# Mutating a nanobody against a Bacteroidota immunity protein

The target is immunity protein 53 of a polymorphic toxin system from Bacteroidota, possibly a single domain of it: MKIFISPLAKPDWAVDKDVFIEALRTNWKEVIINKIEDESRKYSFTWSITQNDKDVLEGKLDKDGSTFVLESEDYLLLYKCSLYCREFMPSTAHIIFYDENYSFNLELNDKLSKKDFIDVL

The starting binder is a 116-residue nanobody: QVQLQESGGGLVQAGGSLRLSCAASGNTISTYAVGWYRQAPGKEREFVAGILRGGTYYADSVKGRFTISRDNAKNTVYLQMNSLKPEDTAVYYCAANLLLEGLDYWGQGTQVTVSS

Predicted starting complex, target first:
Amino acid sequence: MKIFISPLAKPDWAVDKDVFIEALRTNWKEVIINKIEDESRKYSFTWSITQNDKDVLEGKLDKDGSTFVLESEDYLLLYKCSLYCREFMPSTAHIIFYDENYSFNLELNDKLSKKDFIDVL
Amino acid sequence: QVQLQESGGGLVQAGGSLRLSCAASGNTISTYAVGWYRQAPGKEREFVAGILRGGTYYADSVKGRFTISRDNAKNTVYLQMNSLKPEDTAVYYCAANLLLEGLDYWGQGTQVTVSS
């Protein structure tokens, strides 16, 4: 499952890439991070979370610092990582998650239960 | 290219109602994330309401009083504003965003003034 996490319109804020990357290393035991220094590229960095030497989640942050892309077949991990990404966006922002085809969309906030997240997927 | 034109603003007494319209031209916006934003003098622009497909979203300050809707045949998004309060006084902007393409378009705004 591949999901996107963003506001509804381009915001006046950006996620601090260096703060987010440092937090990833602190909170995830097995994470591989790839910084993308080429400003012409769509994403500023990517990361992978591994379990038992297998990639179980891939994540990306767009160069504007406003859209996360997460991909995983582990829906509980997808939920946990979605809430983690949300914490680095302003609490006052209205953030949604959605798929590439817009078959679902829902607000992503600290009140979103695991059940409500997984049930929409 | 998409052009957005807001209409329906004006002066209304507290407790009254207004309906704003955001009419799009140049392309259909049925697949766009469409939102209403407002800015009072000296304040930052704030989110009011949004619609993406059948999903609707509201700021806590307007929940239960405002309703966003879309008419795809008219390529128009509406904001029904009920039980208006003086703190709703602002310029209201419509924005349409094609999220996966990173394209966003903004209208010029319409003034809403709620008198006590």

Residues are numbered sequentially along each chain, without an antibody numbering scheme. All structures and changes in binding described here are computed predictions, not experimental observations.

The site combines strand residues of the target, including Phe4, Ile96, Tyr98 and Asn105 to Glu107, with loop residues such as Leu8, Ala9, His94 and Tyr102. The nanobody meets it mainly through CDR2 and CDR3, with help from framework residues Tyr37 and Phe47. Each design is compared with the parent sequence, meaning the best one so far.

## G50E

Predicted affinity is much lower with G50E. The binder's Gly50, in CDR2, only grazes the target's Leu8, and the glutamate variant cannot be placed reliably on the target. Glycine has no side chain, so the likely difficulty is fitting a larger, charged group into a tight space beside a hydrophobic residue.

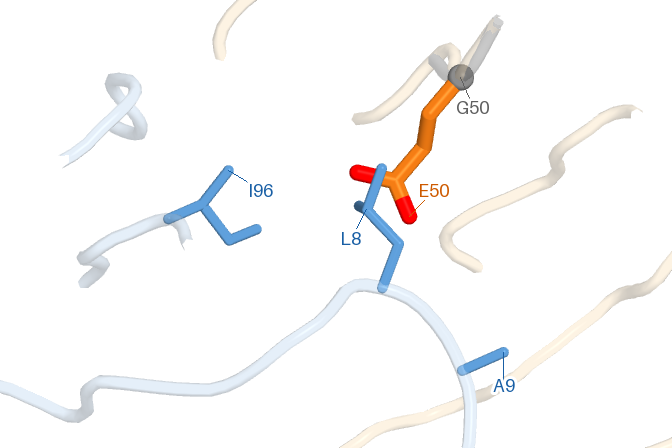
G50E laid onto the parent's pose near the target's Leu8, Ala9 and Ile96, with the old residue in gray, the new one in orange and target residues in blue. Each close-up shows one of several predicted models, with close polar atoms joined by dashes; the text follows the consensus of the predictions, so the two can differ.

## Y57M

Y57M lowers predicted affinity. In CDR2 of the parent, Tyr57 lies against the target's Leu8, Ile96, Leu106 and Glu107, and hydrogen-bonds to Asn105 and to the backbone of Asn105 and Leu106. Methionine is hydrophobic but offers neither a flat ring nor a hydroxyl. Its binding geometry is uncertain, so we cannot tell which loss matters more.

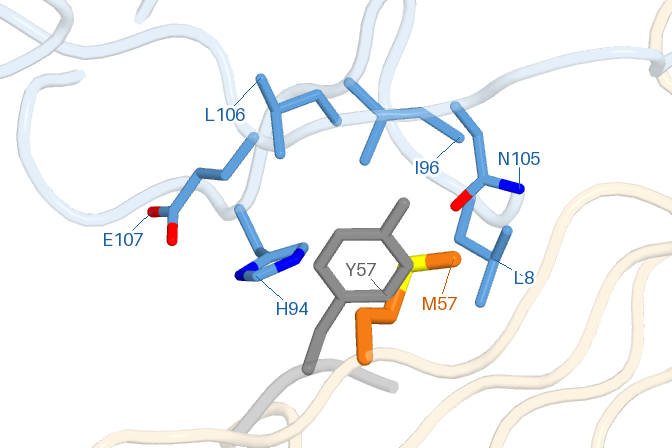
Y57M with the target's Leu8, His94, Ile96 and Asn105 to Glu107.

## G102K

With G102K, predicted affinity is higher. Gly102 in the binder's CDR3 has no lasting contact with the target, whereas lysine forms a salt bridge with the target's Asp62 and a hydrogen bond to Thr67. The binder's Asp104 also gains a hydrogen bond to the backbone of the target's Lys10. A long, positively charged side chain appears well suited to reaching this acidic, polar patch, and G102K joins the parent sequence.

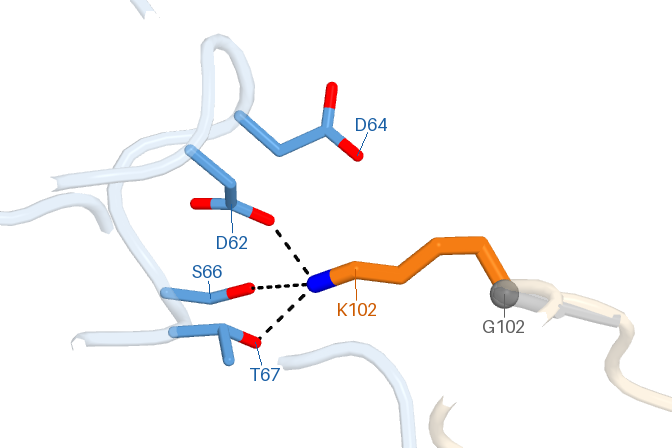
G102K with the target's Asp62, Asp64, Ser66 and Thr67.

## N97Y

N97Y raises predicted affinity. In the current parent, Asn97 of CDR3 rests against the target's Ala9, while tyrosine extends across Leu8, Ala9 and Lys10. A broad ring covering more of this loop is a plausible source of the gain.

Elsewhere, the binder's Glu44 no longer sits near the like-charged target Asp12, which may help. The new hydrogen bond from Asp104 disappears, as does a contact between the binder's Leu100 and the target's Glu100. N97Y is carried forward with G102K.

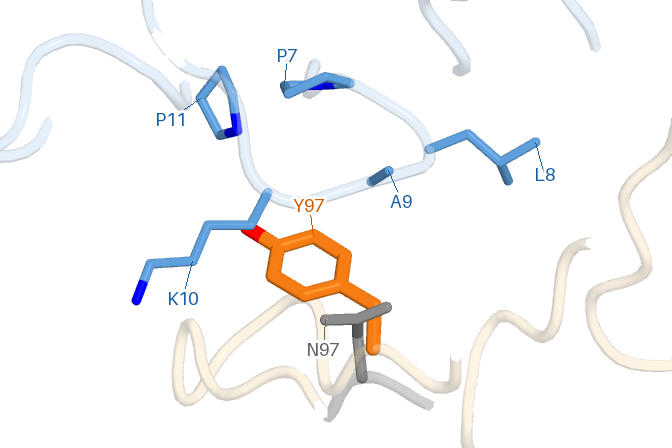
N97Y beside the target loop from Pro7 to Pro11.

## Y58R

Predicted affinity is about the same with Y58R. The binder's Tyr58, in CDR2, just brushes the target's His94, and arginine finds no persistent partner. There seems to be little to gain or lose in this exchange, so the parent keeps tyrosine.

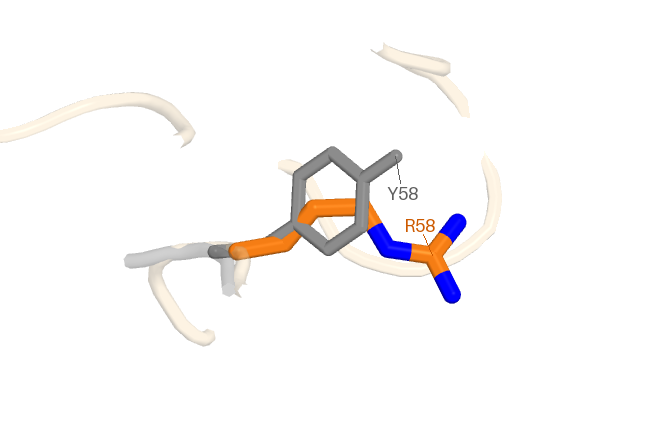
Y58R, with no target residue near enough to be drawn.

## K102D

K102D gives a much lower predicted affinity. It removes the lysine that pairs with the target's Asp62 and bonds to Thr67, and the resulting complex is too uncertain to read contacts from. Aspartate would bring negative charge toward Asp62 and nearby Asp64. Together with G102K, this suggests that the patch favors positive charge and repels negative charge.

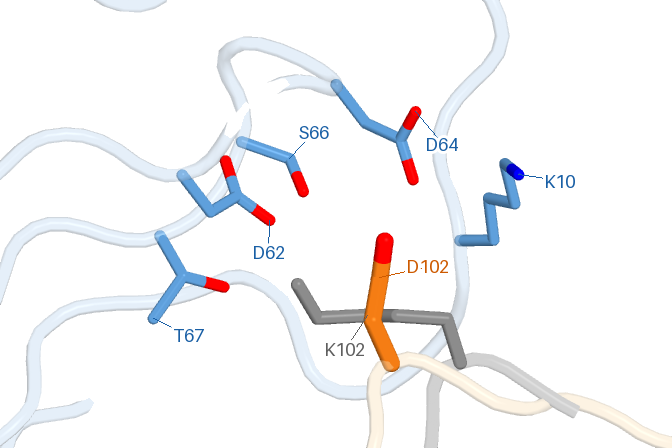
K102D with the target's Lys10, Asp62, Asp64, Ser66 and Thr67.

## Y97Q

Y97Q leaves predicted affinity far lower. Where the binder's tyrosine spans the target's Leu8, Ala9 and Lys10, glutamine reaches only Ala9, much as asparagine did. The binder's Asp104 also stops touching Lys10, and a restored contact between its Leu100 and the target's Glu100 does not compensate. A flexible amide appears to be a poor substitute for the ring.

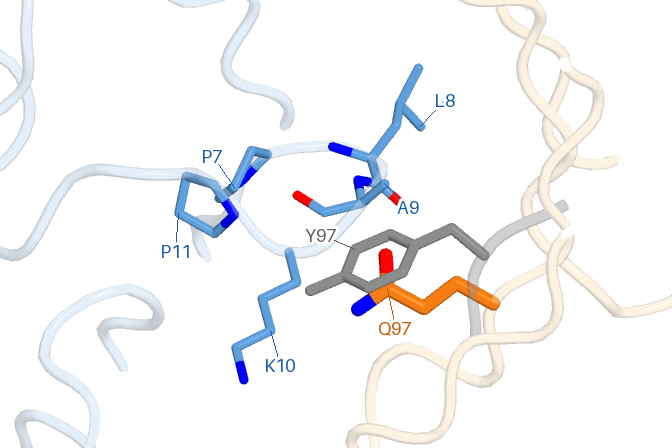
Y97Q beside the target's Pro7, Leu8, Ala9, Lys10 and Pro11.

## L99E

Predicted affinity is sharply lower for L99E. Leu99 of CDR3 sits against the target's Ile96 and Tyr98, a largely nonpolar strand surface. No dependable binding arrangement emerges for glutamate. It probably gives up hydrophobic packing while also paying to strip water from a charged group.

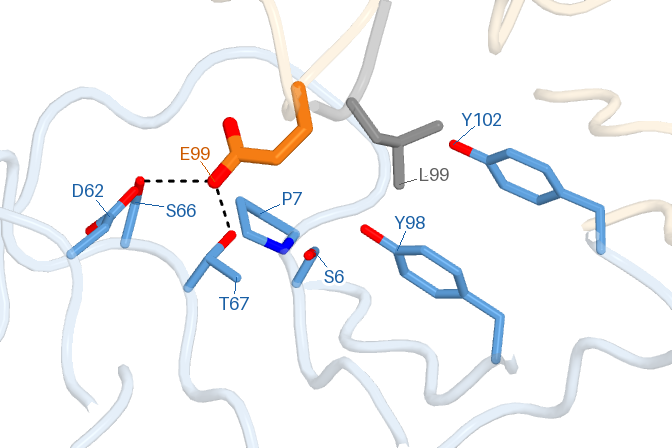
L99E among the target's Ser6, Pro7, Asp62, Ser66, Thr67, Tyr98 and Tyr102.

## Y97W

With Y97W, predicted affinity is much lower. Tryptophan is larger than the parent's tyrosine, yet it touches only the target's Ala9, losing Leu8 and Lys10. The binder's Asp104 loses Lys10 as well. Aromatic character alone is evidently not enough, and the fused rings may be the wrong shape to lie along this loop.

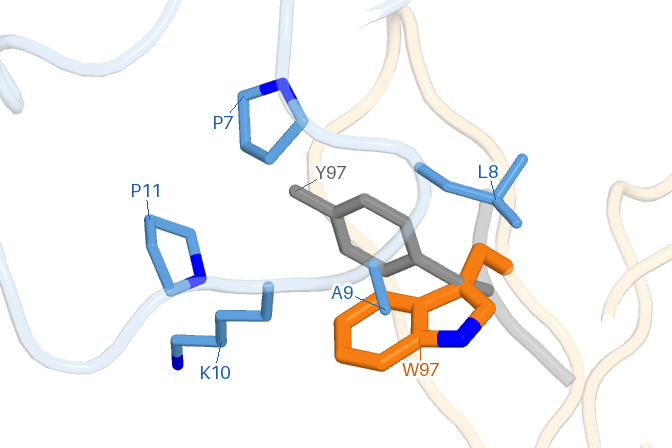
Y97W beside the target loop from Pro7 to Pro11.

## L52F

L52F lowers predicted affinity. Leu52 in CDR2 nestles against the target's Tyr102 and Asn105, and its backbone hydrogen-bonds to Asn105. Phenylalanine keeps all of this and adds Ile96 and Tyr98, so the contacts do not explain the decline. Touching more residues does not guarantee a better fit.

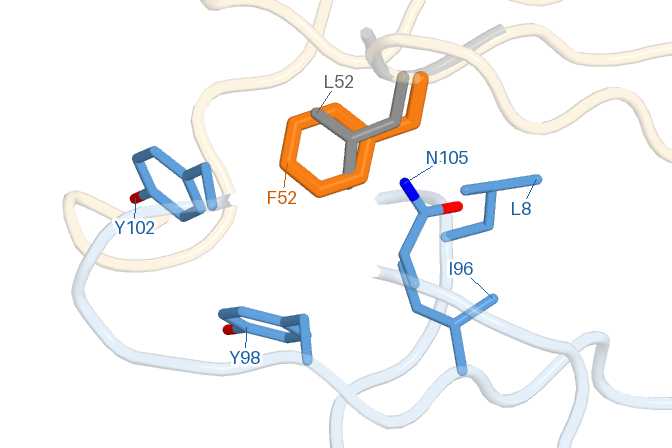
L52F with the target's Leu8, Ile96, Tyr98, Tyr102 and Asn105.

## Y57F

Predicted affinity is lower with Y57F. This is a clean comparison, because only the hydroxyl is removed. The binder's ring still meets the target's Leu8, Ile96, Leu106 and Glu107, but the hydrogen bonds to Asn105 and the Leu106 backbone vanish. We can infer that the hydroxyl contributes something beyond the ring's packing.

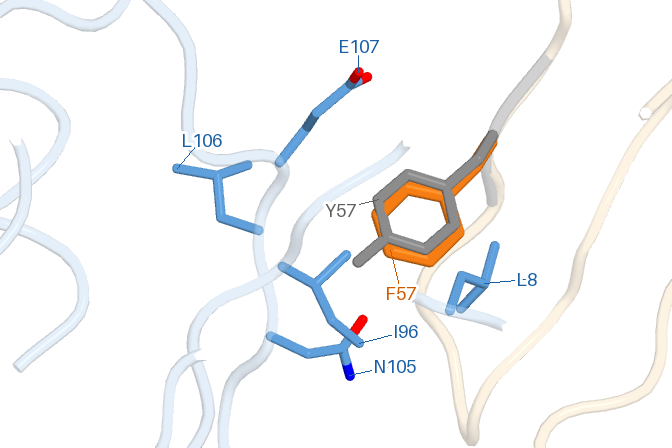
Y57F with the target's Leu8, Ile96, Asn105, Leu106 and Glu107.

## A33V

A33V brings a higher predicted affinity. Ala33 in CDR1 only skims the target's Leu8, while valine makes firm contact with it. The extra methyl groups probably fill a small gap with nonpolar surface, a good match for leucine. The parent sequence now carries A33V+N97Y+G102K.

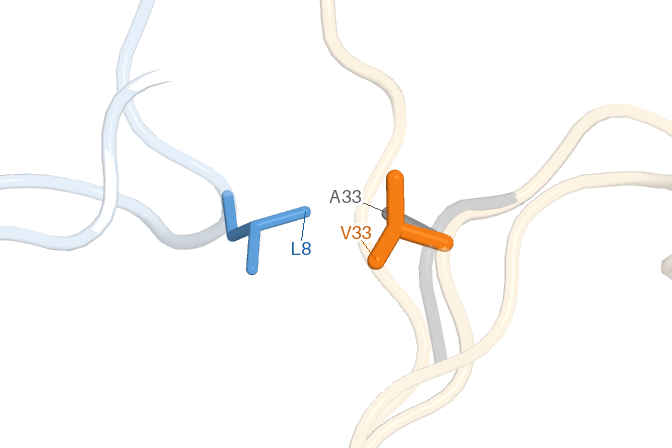
A33V next to the target's Leu8.

## L98N

L98N leaves predicted affinity essentially unchanged. Neither leucine nor asparagine at this CDR3 position engages the target consistently. Its neighbors do shift: the binder's Leu99 loses the target's Ile96, and Leu100 loses Phe4 and Tyr98. The contacts do not show why these losses cost so little. The parent retains Leu98.

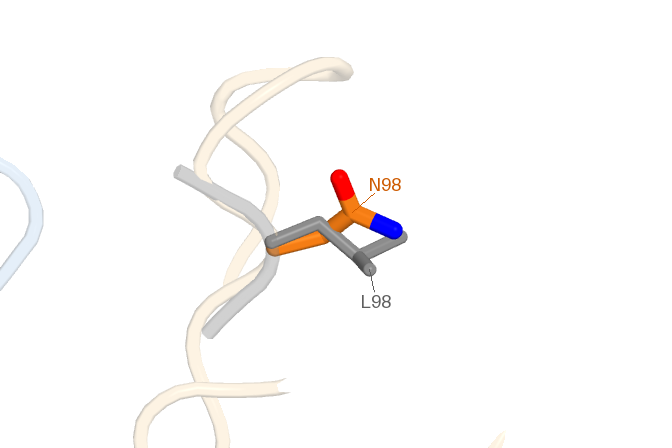
L98N, with no target residue within drawing distance.

## Y58R

Made in the parent that now includes Val33, Y58R again has no appreciable effect on predicted affinity. This time both tyrosine and arginine lightly touch the target's His94. The agreement between backgrounds supports a peripheral role for binder position 58, and the mutation is not kept.

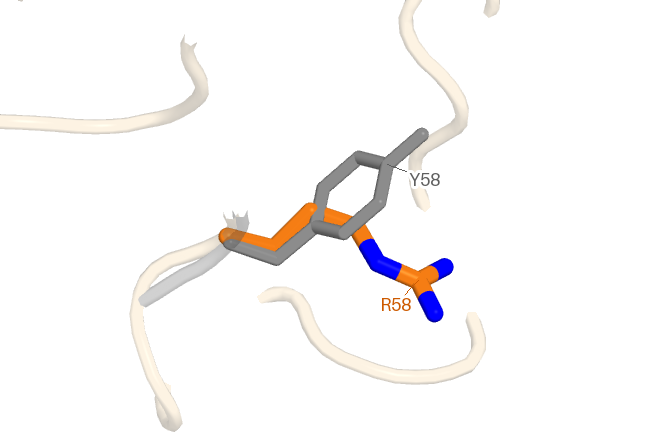
Y58R in the Val33 background, with no target residue close enough to be drawn.

## Y97L

Predicted affinity is far lower with Y97L. The tyrosine's coverage of the target's Leu8 to Lys10 shrinks to a glancing contact with Leu8. The binder's Thr31, Val33 and Leu99 also lose the target's Tyr102, Leu8 and Ile96, respectively. Framework Tyr37 picks up Ala9 and a hydrogen bond to the Leu8 backbone, but the binder's Glu44 is again close to the target's Asp12.

Since asparagine, glutamine, tryptophan and leucine all fall short, tyrosine's particular shape and reach seem to matter more than hydrophobicity or bulk.

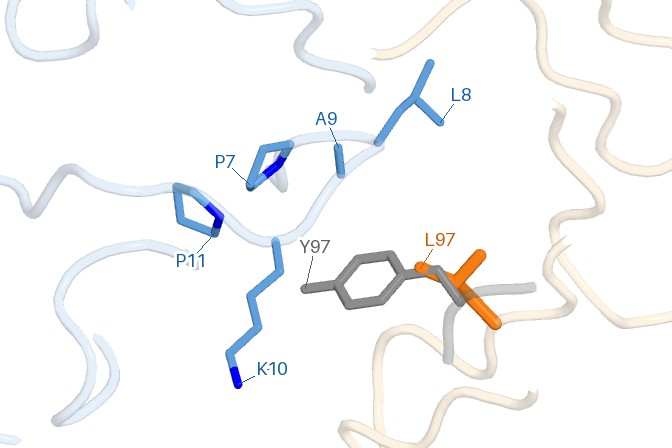
Y97L beside the target's Pro7, Leu8, Ala9, Lys10 and Pro11.

## L100Y

L100Y makes predicted affinity much lower. Leu100 of CDR3 lies against the target's Phe4 and Tyr98. Tyrosine leaves both and meets the target's Tyr102 instead, while the neighboring binder residue Leu99 loses Ile96. The longer, rigid side chain may not fit where leucine does. L98N lost the same contacts at little cost, however, so their loss alone is an incomplete explanation.

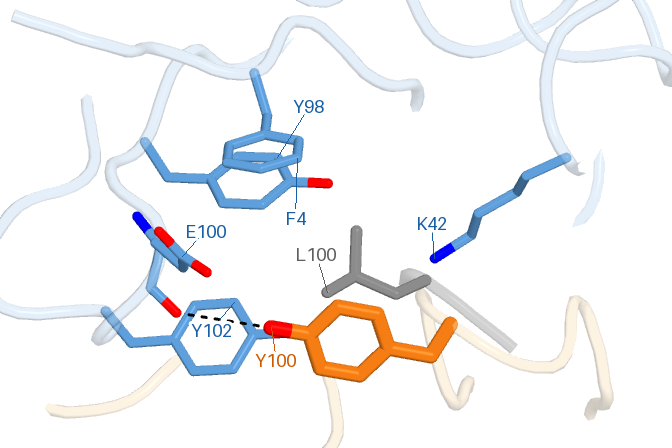
L100Y with the target's Phe4, Lys42, Tyr98, Glu100 and Tyr102.

## L52A

For L52A, predicted affinity is much lower. Alanine gives up leucine's packing against the target's Tyr102 and its backbone hydrogen bond to Asn105, keeping only a faint touch on Asn105. The binder's Thr31 also loses Tyr102, and Tyr57 loses its bond to the Asn105 backbone. The leucine side chain probably helps seat CDR2 so that these bonds can form. With phenylalanine also unfavorable, an intermediate size appears to suit the position.

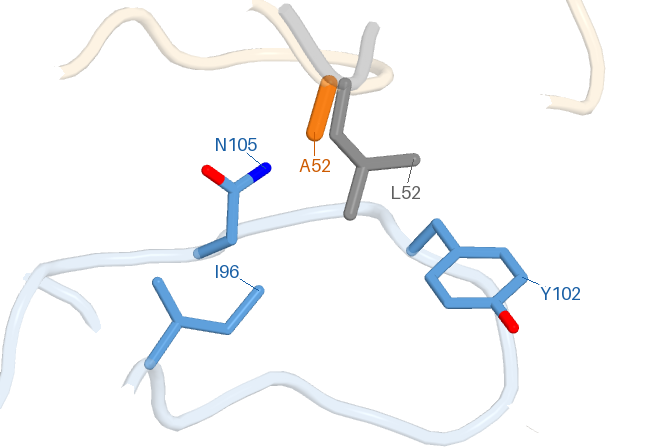
L52A with the target's Ile96, Tyr102 and Asn105.

## Y57T

Y57T results in a far lower predicted affinity. Threonine has a hydroxyl, but on a short side chain, and a hydrogen bond to the target's His94 replaces all of the tyrosine's interactions. The binder's Thr31 and Leu52 lose the target's Tyr102, and Leu52 loses its bond to Asn105. The binder's Gly54 gains a backbone-to-backbone bond with Tyr102, while its Asp60 approaches the like-charged target Glu107. These changes suggest that CDR2 settles differently without the ring.

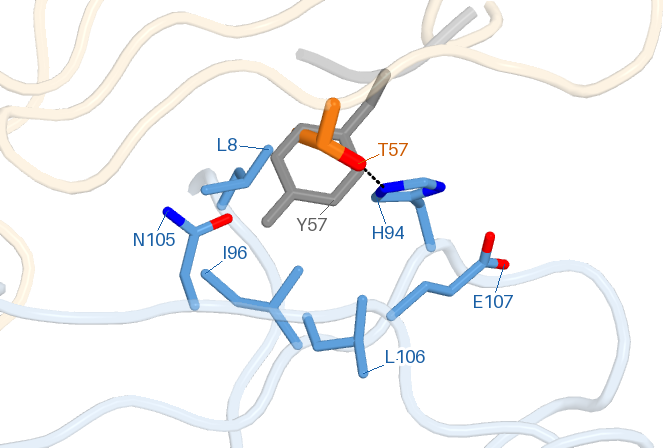
Y57T with the target's Leu8, His94, Ile96 and Asn105 to Glu107.

## Y57E

Predicted affinity is also much lower with Y57E. Glutamate touches the target's Leu8, His94 and Ile96 and hydrogen-bonds to His94 and Asn105. However, it loses tyrosine's bonds to the target backbone and puts negative charge near Glu107. The binder's Thr31 and Leu52 lose the same contacts as in Y57T, and new ones from its Tyr37, Gly54 and Gly55 do not make up the difference. All the substitutions at position 57 point toward a need for both ring and hydroxyl.

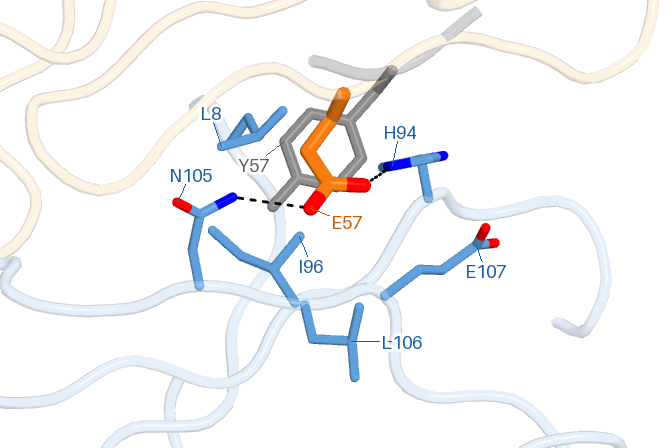
Y57E with the target's Leu8, His94, Ile96 and Asn105 to Glu107.

## The resulting design

The best design is A33V+N97Y+G102K, with a confidently modelled interface and a predicted affinity much higher than that of the starting nanobody.

Its sequence is: QVQLQESGGGLVQAGGSLRLSCAASGNTISTYVVGWYRQAPGKEREFVAGILRGGTYYADSVKGRFTISRDNAKNTVYLQMNSLKPEDTAVYYCAAYLLLEKLDYWGQGTQVTVSS

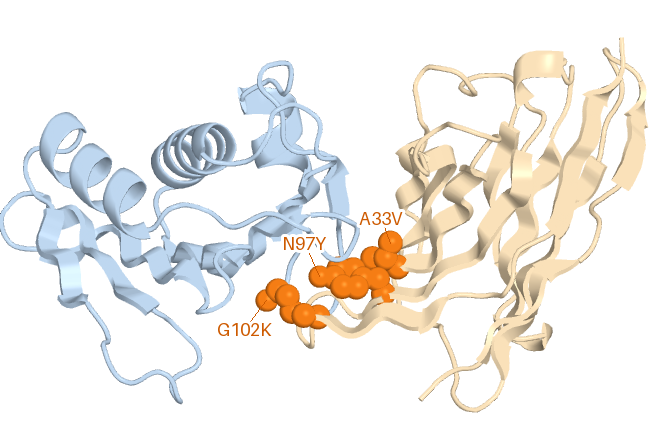
The whole final complex, with the target in pale blue, the binder in pale orange and the side chains that differ from the start as orange spheres.

## What this target wants from a binder

The predictions favor close nonpolar packing around the target's Leu8, supplied by the binder's Val33 and Phe47 and by two tyrosines. Tyr97 covers the loop from Leu8 to Lys10, and Tyr57 combines ring packing with hydrogen bonds to Asn105 and Leu106. No replacement tried matches either tyrosine.

Leucine is favored at binder positions 52, 99 and 100, against the surface formed by the target's Phe4, Ile96, Tyr98, Tyr102 and Asn105. Binder position 102 favors a long, positive side chain: in the final model, lysine forms salt bridges with the target's Asp62 and Asp64 and a hydrogen bond to Thr67.

On the binder, the predictions argue against acidic residues at 50, 57, 99 and 102, against the aromatic replacements tried at 52 and 100, and against shrinking Leu52. Positions 58 and 98 tolerate the substitutions tried, but gain nothing from them.